# A minibinder at the surface of adenylyl-sulfate kinase

The target was adenylyl-sulfate kinase from Bacteroidota.

Target sequence: MSETGYRQIMEKRFGQKARVIWLTGLPCSGKTTLGAGLEKALLDQGFHVRLLDGDVTRRGLCSDLGFSAIDREENIRRVAEISKLFVESGIITINAFITPTERLRKLALNIIGSDNLVSVFVNAPVEVCEARDVKGMYRKARRGEISDFTGVSAPFEIPQNPDYEIETTSKAPEQNIAELLGFIVPKIKFEA

Starting binder sequence: MTEEEIRELLEELVEEYGDGKDIDIDELVEIAEAGIDDVEVLYSYSGTKYAKILTQFWKELVNN

A model of the two together, with the target as the first chain:
């Protein structure tokens, strides 16, 4: 059975079109809350979906990796590969990772494929994330006490062509979830 | 893990992986707690004197 044939059977069985929904954004942008809320809302509607984030993947798939730049790239590569296998099995994934550079985003895109990937930029301006500054991370970065903090001493490249951009700082988390759900559901509904 | 358990583990790791460097254990506990809340924070310390300790801390945390 071809991979396309198998996927079509499973999508019909599950009543959905499999996609990888990739949330990228700055530290403190709200992407974790948004990813978890989207997962719950989609599950409540009967979709077969799984959230993949740093915590989930670091507890198994990537438990051998450290936190170097090479390790970050390998983490993203592995997440993209497992996401591809989920999509080929008719299952939707929500991926919540900072993914700070276009190089890392292109790596994921090349593995997952443009027809399967729905890229979402979780937009919270760095100034807002810095004002939130739980644990003083932005402050420490500004004083030069840490060397590779994304958005300060390490680049966060603004996504050039995301499939969707959601601004998260002017409304409640529930409103952000509802907005993103409205964009996502039409893309994952099964076409009879 | 409690803060006391985190601190005890980090103190052991500083002795083993600290390479004789001056390590502020109170700061290290704060970083580790932040990493437990959001593991992607730990990438920000990869170029610091904390890097080896935090890598081993995380590996012990997730493999127990």
């Amino acid at each position: 059975m071809s991979e396309t044939g198998y996927r079509q059977i499973m999508e019909k069985r599950f009543g959905q079109k499999a996609r990888v929904i990739w949330l990228t954004g700055l530290p403190c942008s709200g992407k974790t809350t948004l990813g978890a809320g989207l997962e719950k809302a989609l599950l409540d509607q009967g979709f077969h979906v799984r959230l993949l984030d740093g915590d989930v993947t670091r507890r198994g798939l990537c438990s051998d990796l450290g936190f170097s730049a090479i390790d970050r790239e390998e983490n993203i590569r592995r997440v993209a590969e497992i996401s591809k296998l989920f999509v080929e099995s008719g299952i939707i994934t929500i991926n919540a990772f900072i993914t700070p550079t276009e190089r890392l985003r292109k790596l994921a895109l090349n593995i997952i494929g443009s027809d399967n990937l729905v890229s979402v930029f979780v937009n919270a301006p760095v100034e807002v994330c810095e004002a939130r500054d739980v644990k003083g991370m932005y402050r420490k970065a500004r004083r030069g006490e840490i060397s590779d903090f994304t958005g300060v001493s390490a680049p966060f490249e603004i996504p050039q062509n995301p499939d969707y951009e959601i601004e998260t700082t002017s409304k409640a988390p529930e409103q952000n979830i509802a907005e993103l759900l409205g964009f996502i559901v039409p893309k994952i509904k099964f076409e009879a | 893990m409690t803060e006391e358990e985190i601190r005890e583990l980090l103190e052991e790791l500083v002795e083993e992986y600290g390479d004789g460097k001056d390590i502020d254990i109170d700061e290290l506990v704060e970083i580790a707690e932040a990493g437990i809340d959001d593991v992607e924070v730990l990438y920000s310390y990869s170029g610091t004197k904390y890097a080896k300790i935090l890598t081993q801390f995380w590996k012990e945390l997730v493999n127990n």

All structures and binding effects described here were predicted by computation, and none was measured.

## Helix 3 and its flanking contacts

In round 1, the binder mutation S44T was expected to hurt binding relative to the starting design. Ser44, in helix 3, had hydrogen-bonded to the backbone of target Asp148 and rested against Phe149. Threonine only grazed target Pro27, Phe149 and Val152, and binder Glu40 lost its salt bridge to target Arg72. The extra methyl group may have kept the hydroxyl from reaching its partner. The starting design remained the template, the best design so far and the one to which new mutations were applied.

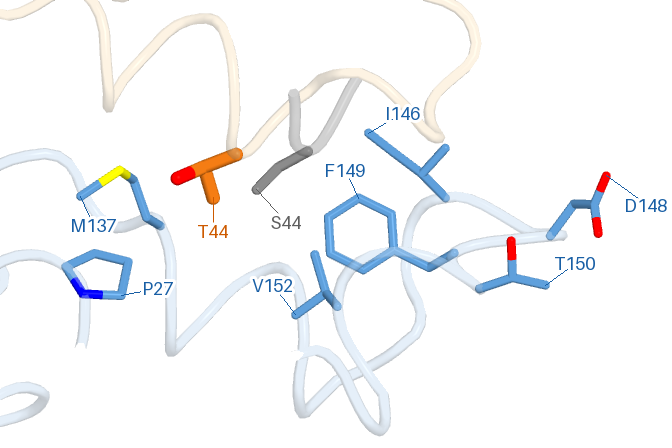
S44T near target Pro27, Asp148, Phe149 and Val152, with the old side chain in gray, the new one in orange and target residues in blue. Only one of the repeated predictions is pictured each time, with dashes for its possible hydrogen bonds; only those that persist from model to model count as bonds in the text.

V41L, in round 2, left the modelled interface about as good as before. Valine had touched target Met137, and the longer leucine also reached Lys135 and Phe149. Binder Trp58 gained a hydrogen bond to the target backbone, but Ser44 and Lys59 lost theirs, and Glu40 again lost its bridge to target Arg72. The gains and losses apparently cancelled, and the mutation was not kept.

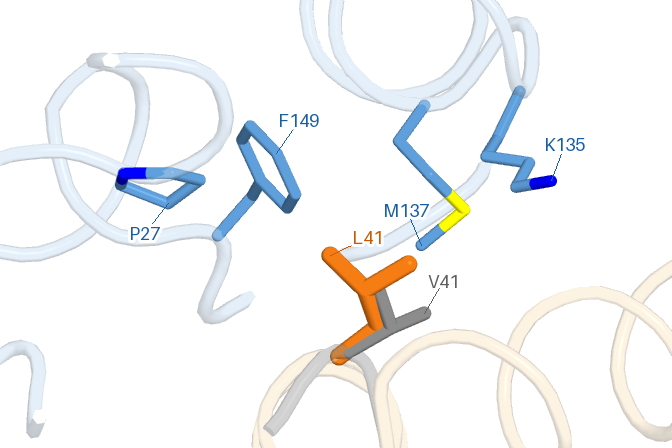
V41L with target Pro27, Lys135, Met137 and Phe149.

Round 3 combined Y45H and K59I, and the modelled interface deteriorated sharply. Tyr45, in helix 3, had lain against the nonpolar target residues Met137 and Ile146, while Lys59, in helix 4, had touched target Asp64 and hydrogen-bonded to its backbone. Histidine offers less nonpolar surface than tyrosine, and an isoleucine side chain cannot form hydrogen bonds. However, the variant could not be placed reliably on the target, and neither mutation could be singled out.

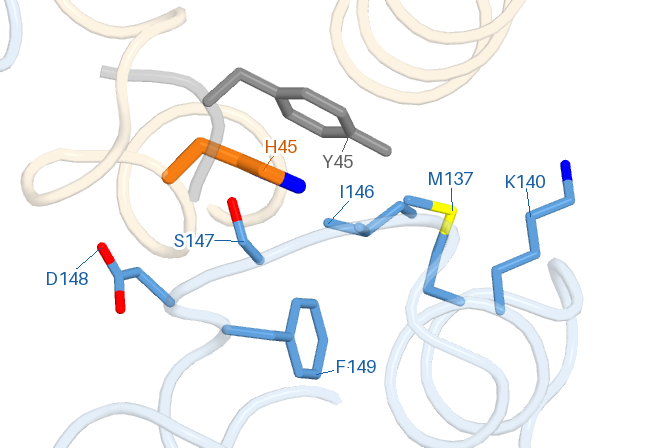
Y45H near target Met137, Ile146 and Phe149.

Y43D, tried alone in round 4, was expected to hurt greatly. Tyr43 had hydrogen-bonded to target Arg58 and leaned on Phe67 and Arg72. Aspartate stayed in touch with Phe67 and formed salt bridges to both arginines. Nearby, binder Glu40 lost its bridge to target Arg72, its contact with Phe97 and its hydrogen bond to the Ile98 backbone, while binder Asp38 came close to the like-charged target Asp55. Complementary charge was not enough, perhaps because so short a side chain filled little of the space left by the ring.

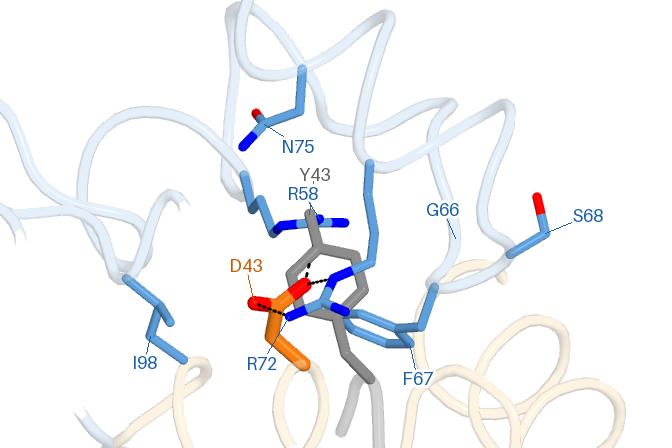
Y43D among target Arg58, Phe67, Arg72 and Ile98.

## Around Phe67 and the rim of the interface

With S46N and V62L in round 5, the modelled interface became far worse. Ser46, in the loop after helix 3, had only brushed target Phe67, Ser68 and Asp148, and Val62, near the end of helix 4, had sat against target Arg59 and Ser63. Both replacements added bulk, so crowding was possible, but no dependable bound arrangement emerged to show it.

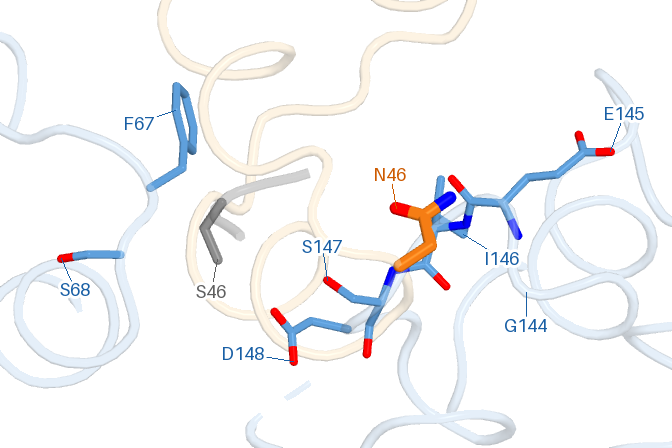
S46N, overlaid on the template's pose, near target Phe67, Ser68 and Asp148.

Round 6 brought V39E and V62D, a pair expected to hurt severely. Val39, in helix 3, had nestled against target Gly54, Arg58 and Phe67, with binder Val62 meeting the adjacent Arg59 and Ser63. The variant's position on the target was uncertain. Carboxylates are costly to strip of water, and the nearby arginines may not have repaid that cost at sites occupied by small nonpolar groups.

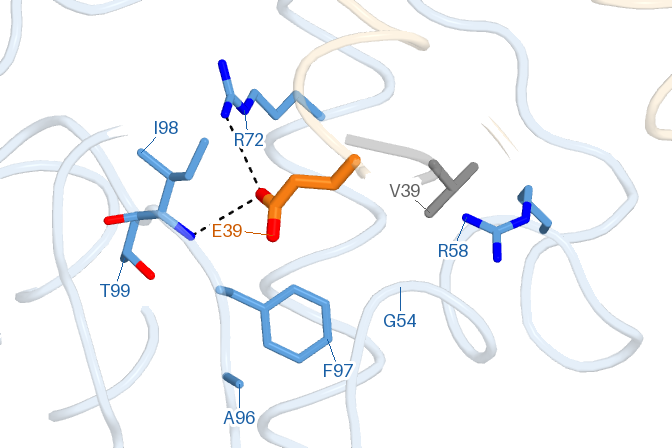
V39E with target Gly54, Arg58, Arg72 and Ile98.

The modelled interface also deteriorated greatly under E33V and K59S in round 7. Position 33, in helix 2, made no lasting target contact with either side chain, and Ser59 gave up lysine's hold on target Asp64. Helix 3 changed too: Val41 left target Met137, Ser44 lost its bond to target Asp148, and Tyr43 switched its hydrogen bond from target Arg58 to Asn75. Shortening residue 59 may have loosened the fit, although an indirect effect of Val33 could not be excluded.

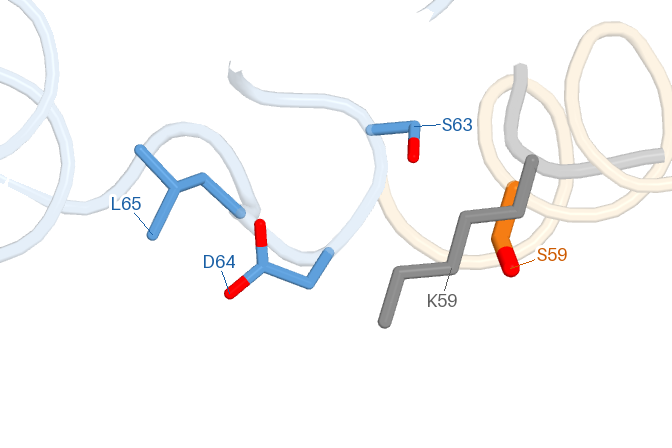
K59S beside target Ser63, Asp64 and Leu65.

In round 8, E27K and L42F together were expected to hurt badly. Glu27, in helix 2, had been close to target Glu145, so lysine could in principle have relieved a repulsion. Leu42 had pressed against target Phe67, where a larger, rigid ring might not have fitted. Without a trustworthy model of the complex, the cause stayed unresolved, and the starting design was still the template.

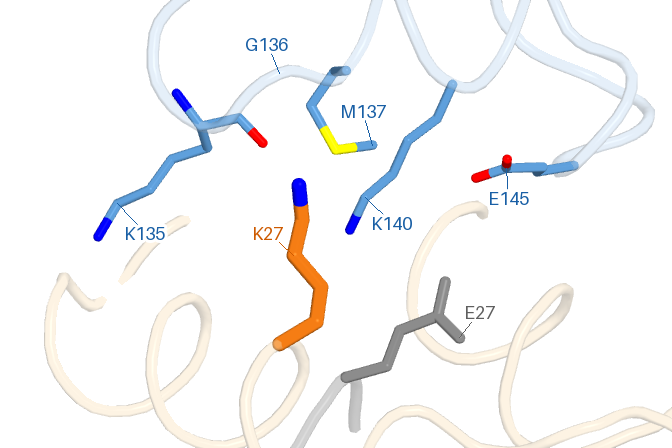
E27K, superimposed on the template's pose, near target Lys140 and Glu145.

## The arginine pair and the Ser63–Ser68 loop

Round 9 introduced Y43E and A51E, and the modelled interface improved. Glu43 preserved tyrosine's contacts with target Phe67 and Arg72 and formed a salt bridge to the latter. In helix 4, Glu51 reached target Phe67 and Ser68, where alanine had made no stable contact.

Binder Glu40 lost the same interactions as in round 4, so those losses alone could not explain the result with aspartate. Glutamate's extra methylene plausibly let residue 43 both pair with Arg72 and lie along it, but the benefit could also have come from Glu51. Both mutations entered the template.

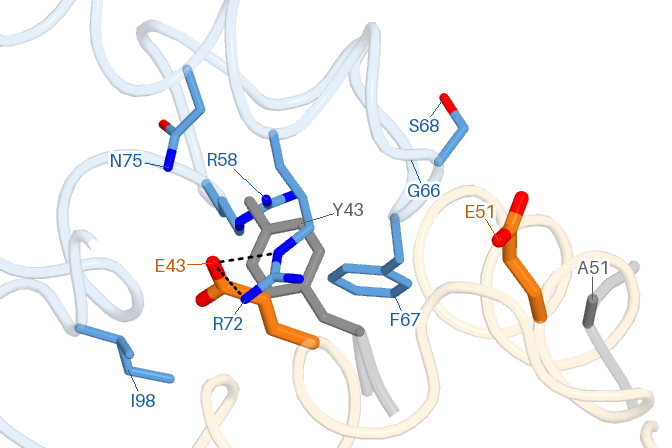
Y43E and A51E with target Arg58, Phe67, Ser68 and Arg72.

T55S, in round 10, was expected to help and was carried forward. Like threonine, serine at this helix 4 position touched target Gly66 and hydrogen-bonded to the backbone of Phe67. The new contacts lay elsewhere, between binder Leu54 and target Phe67 and between binder Lys59 and target Leu65. Removing the methyl while keeping the hydroxyl may have let the helix settle more closely against the loop.

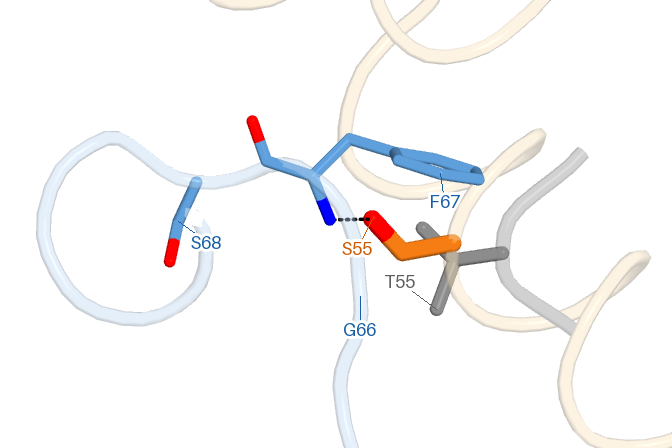
T55S beside target Gly66, Phe67 and Ser68.

When E40D and K59L followed in round 11, the modelled interface improved again, and this variant became the template. Asp40 retained the salt bridge to target Lys31 and the contact with Ile98. Leu59 stayed against target Asp64 and Leu65, without lysine's hydrogen bond. Binder Glu43 now bridged target Arg58 as well as Arg72 and touched Ile98, although binder Val41, Leu54 and Val62 each lost some contact. The shorter acid may have made room for Glu43, or leucine may have suited the loop better; the round did not separate these effects.

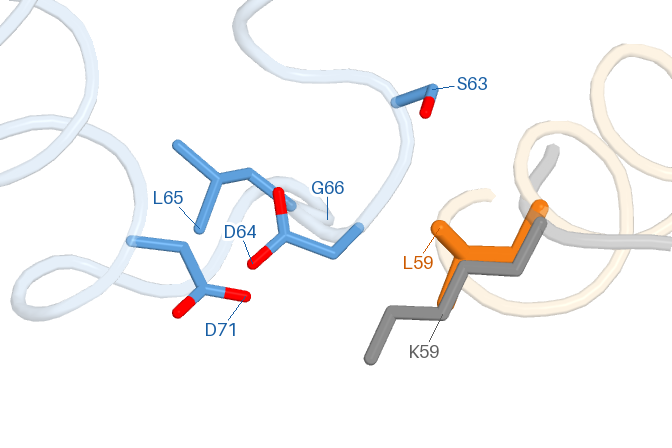
K59L near target Ser63, Asp64, Leu65 and Gly66.

Round 12 restored two starting residues through D40E and E43Y, which was expected to hurt greatly. Glu40 kept the same target partners as aspartate, Lys31 and Ile98. Tyr43 still touched target Phe67, Arg72 and Ile98 but could not form the salt bridges to Arg58 and Arg72. Their loss was the likeliest explanation, though the longer acid at position 40 may have contributed.

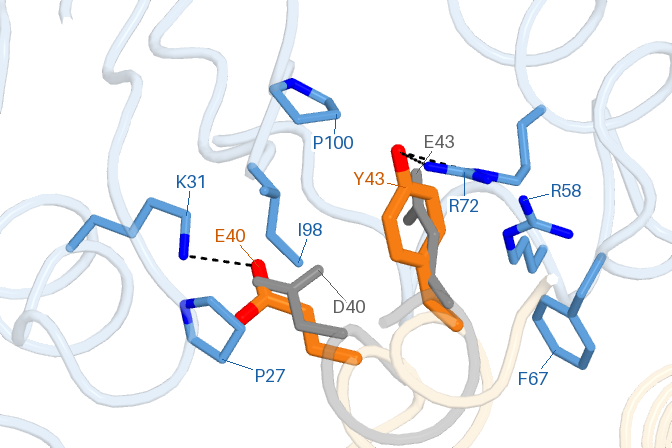
E43Y and D40E among target Lys31, Arg58, Phe67, Arg72 and Ile98.

The single mutation L59Q made the modelled interface deteriorate in round 13. Glutamine hydrogen-bonded to the backbone of target Ser63 and Leu65 and still touched Asp64, but it lost leucine's packing against Leu65. That nonpolar contact was apparently worth more than the new hydrogen bonds, which would have to compete with water. The template kept Leu59.

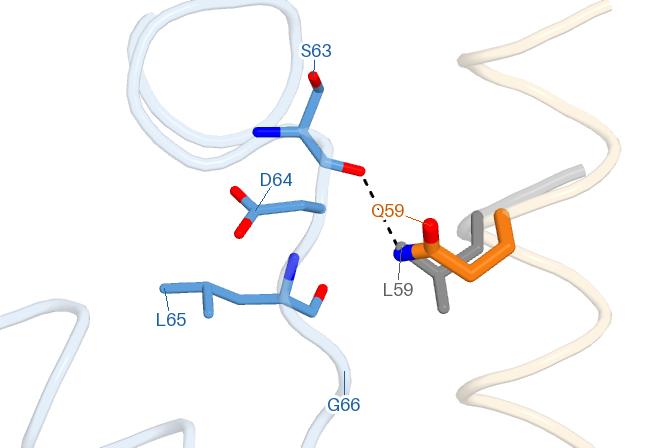
L59Q beside target Ser63, Asp64 and Leu65.

## Helices 2 and 3 against Phe67, Lys140 and Phe149

In round 14, L42P combined with L59Q was expected to hurt severely. The two leucines had met target Phe67 and the Asp64–Leu65 segment, respectively, and without them no reliable binding mode was found. Because L59Q alone had done less harm, proline probably added to the damage. It lacks the backbone hydrogen that a helix uses for bonding and may have distorted helix 3.

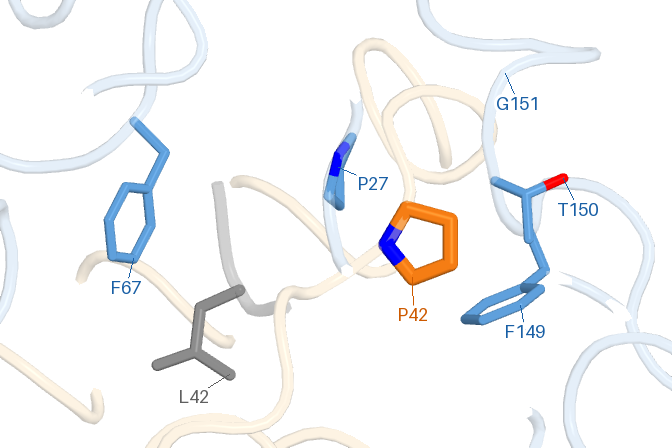
L42P, laid over the template's pose, near target Phe67 and Phe149.

Round 15 paired E30F with Y45I, and the modelled interface deteriorated steeply. Glu30, in helix 2, had formed a salt bridge with target Lys140, and Tyr45 had by this stage rested on target Phe149. The mutations removed the charge from one site and the aromatic ring from the other. Either loss could have mattered, but the variant's placement was too uncertain to tell, and neither mutation was kept.

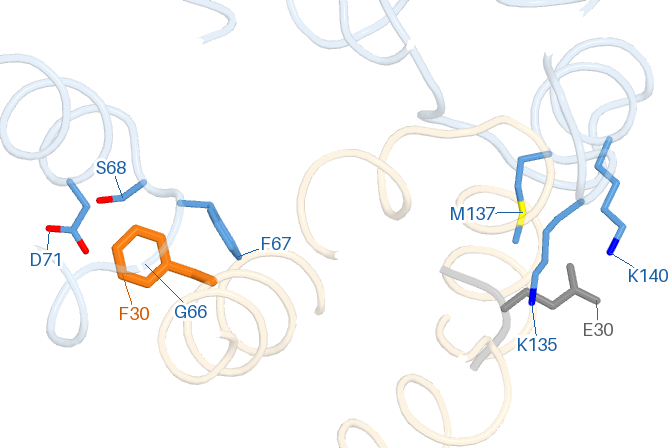
E30F, overlaid on the template's pose, with target residues including Lys135, Met137 and Lys140.

## The interface as a whole

The best design was the template from round 11, which carried E40D, Y43E, A51E, T55S and K59L. Its modelled interface was far better than that of the starting design and was predicted with confidence.

Final binder sequence: MTEEEIRELLEELVEEYGDGKDIDIDELVEIAEAGIDDVDVLESYSGTKYEKILSQFWLELVNN

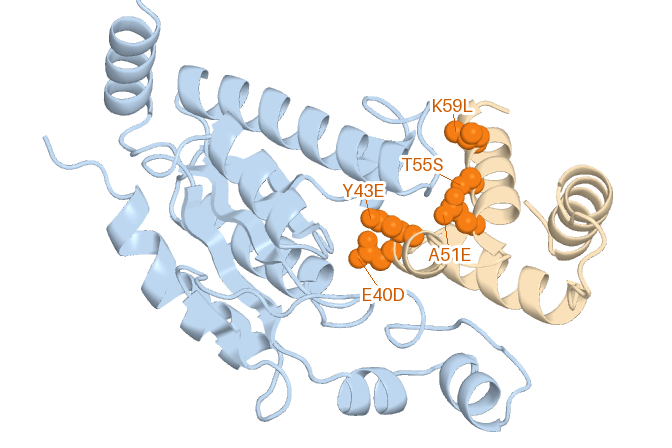
The final complex, with the target in pale blue, the binder in pale orange and the side chains that differ from the start as orange spheres.

The predictions favored a binder that met the target's basic residues with acids of suitable length: Asp40 opposite target Lys31, and Glu43 between target Arg58 and Arg72. They also favored surrounding target Phe67, here with binder Val39, Leu42, Glu43, Glu51 and Trp58. Along the same target loop, the preferred side chains were a small hydroxyl-bearing serine at binder position 55 and a nonpolar leucine at 59. Those two preferences had support from single mutations, whereas Asp40, Glu43 and Glu51 arrived in double mutants. Binder Glu30, Tyr45 and Val62 supplied further contacts with target Lys140, Phe149 and Ser63, respectively.

The predictions disfavored aspartate at binder position 43, threonine at 44 and glutamine at 59, and probably proline at 42. Less specifically, they disfavored pairs of mutations that put charge on the interface valines, enlarged Leu42 or Val62, shortened residue 59 to serine, or replaced Tyr45. New salt bridges and hydrogen bonds appeared to be favored only when the side chain also preserved close packing against the target.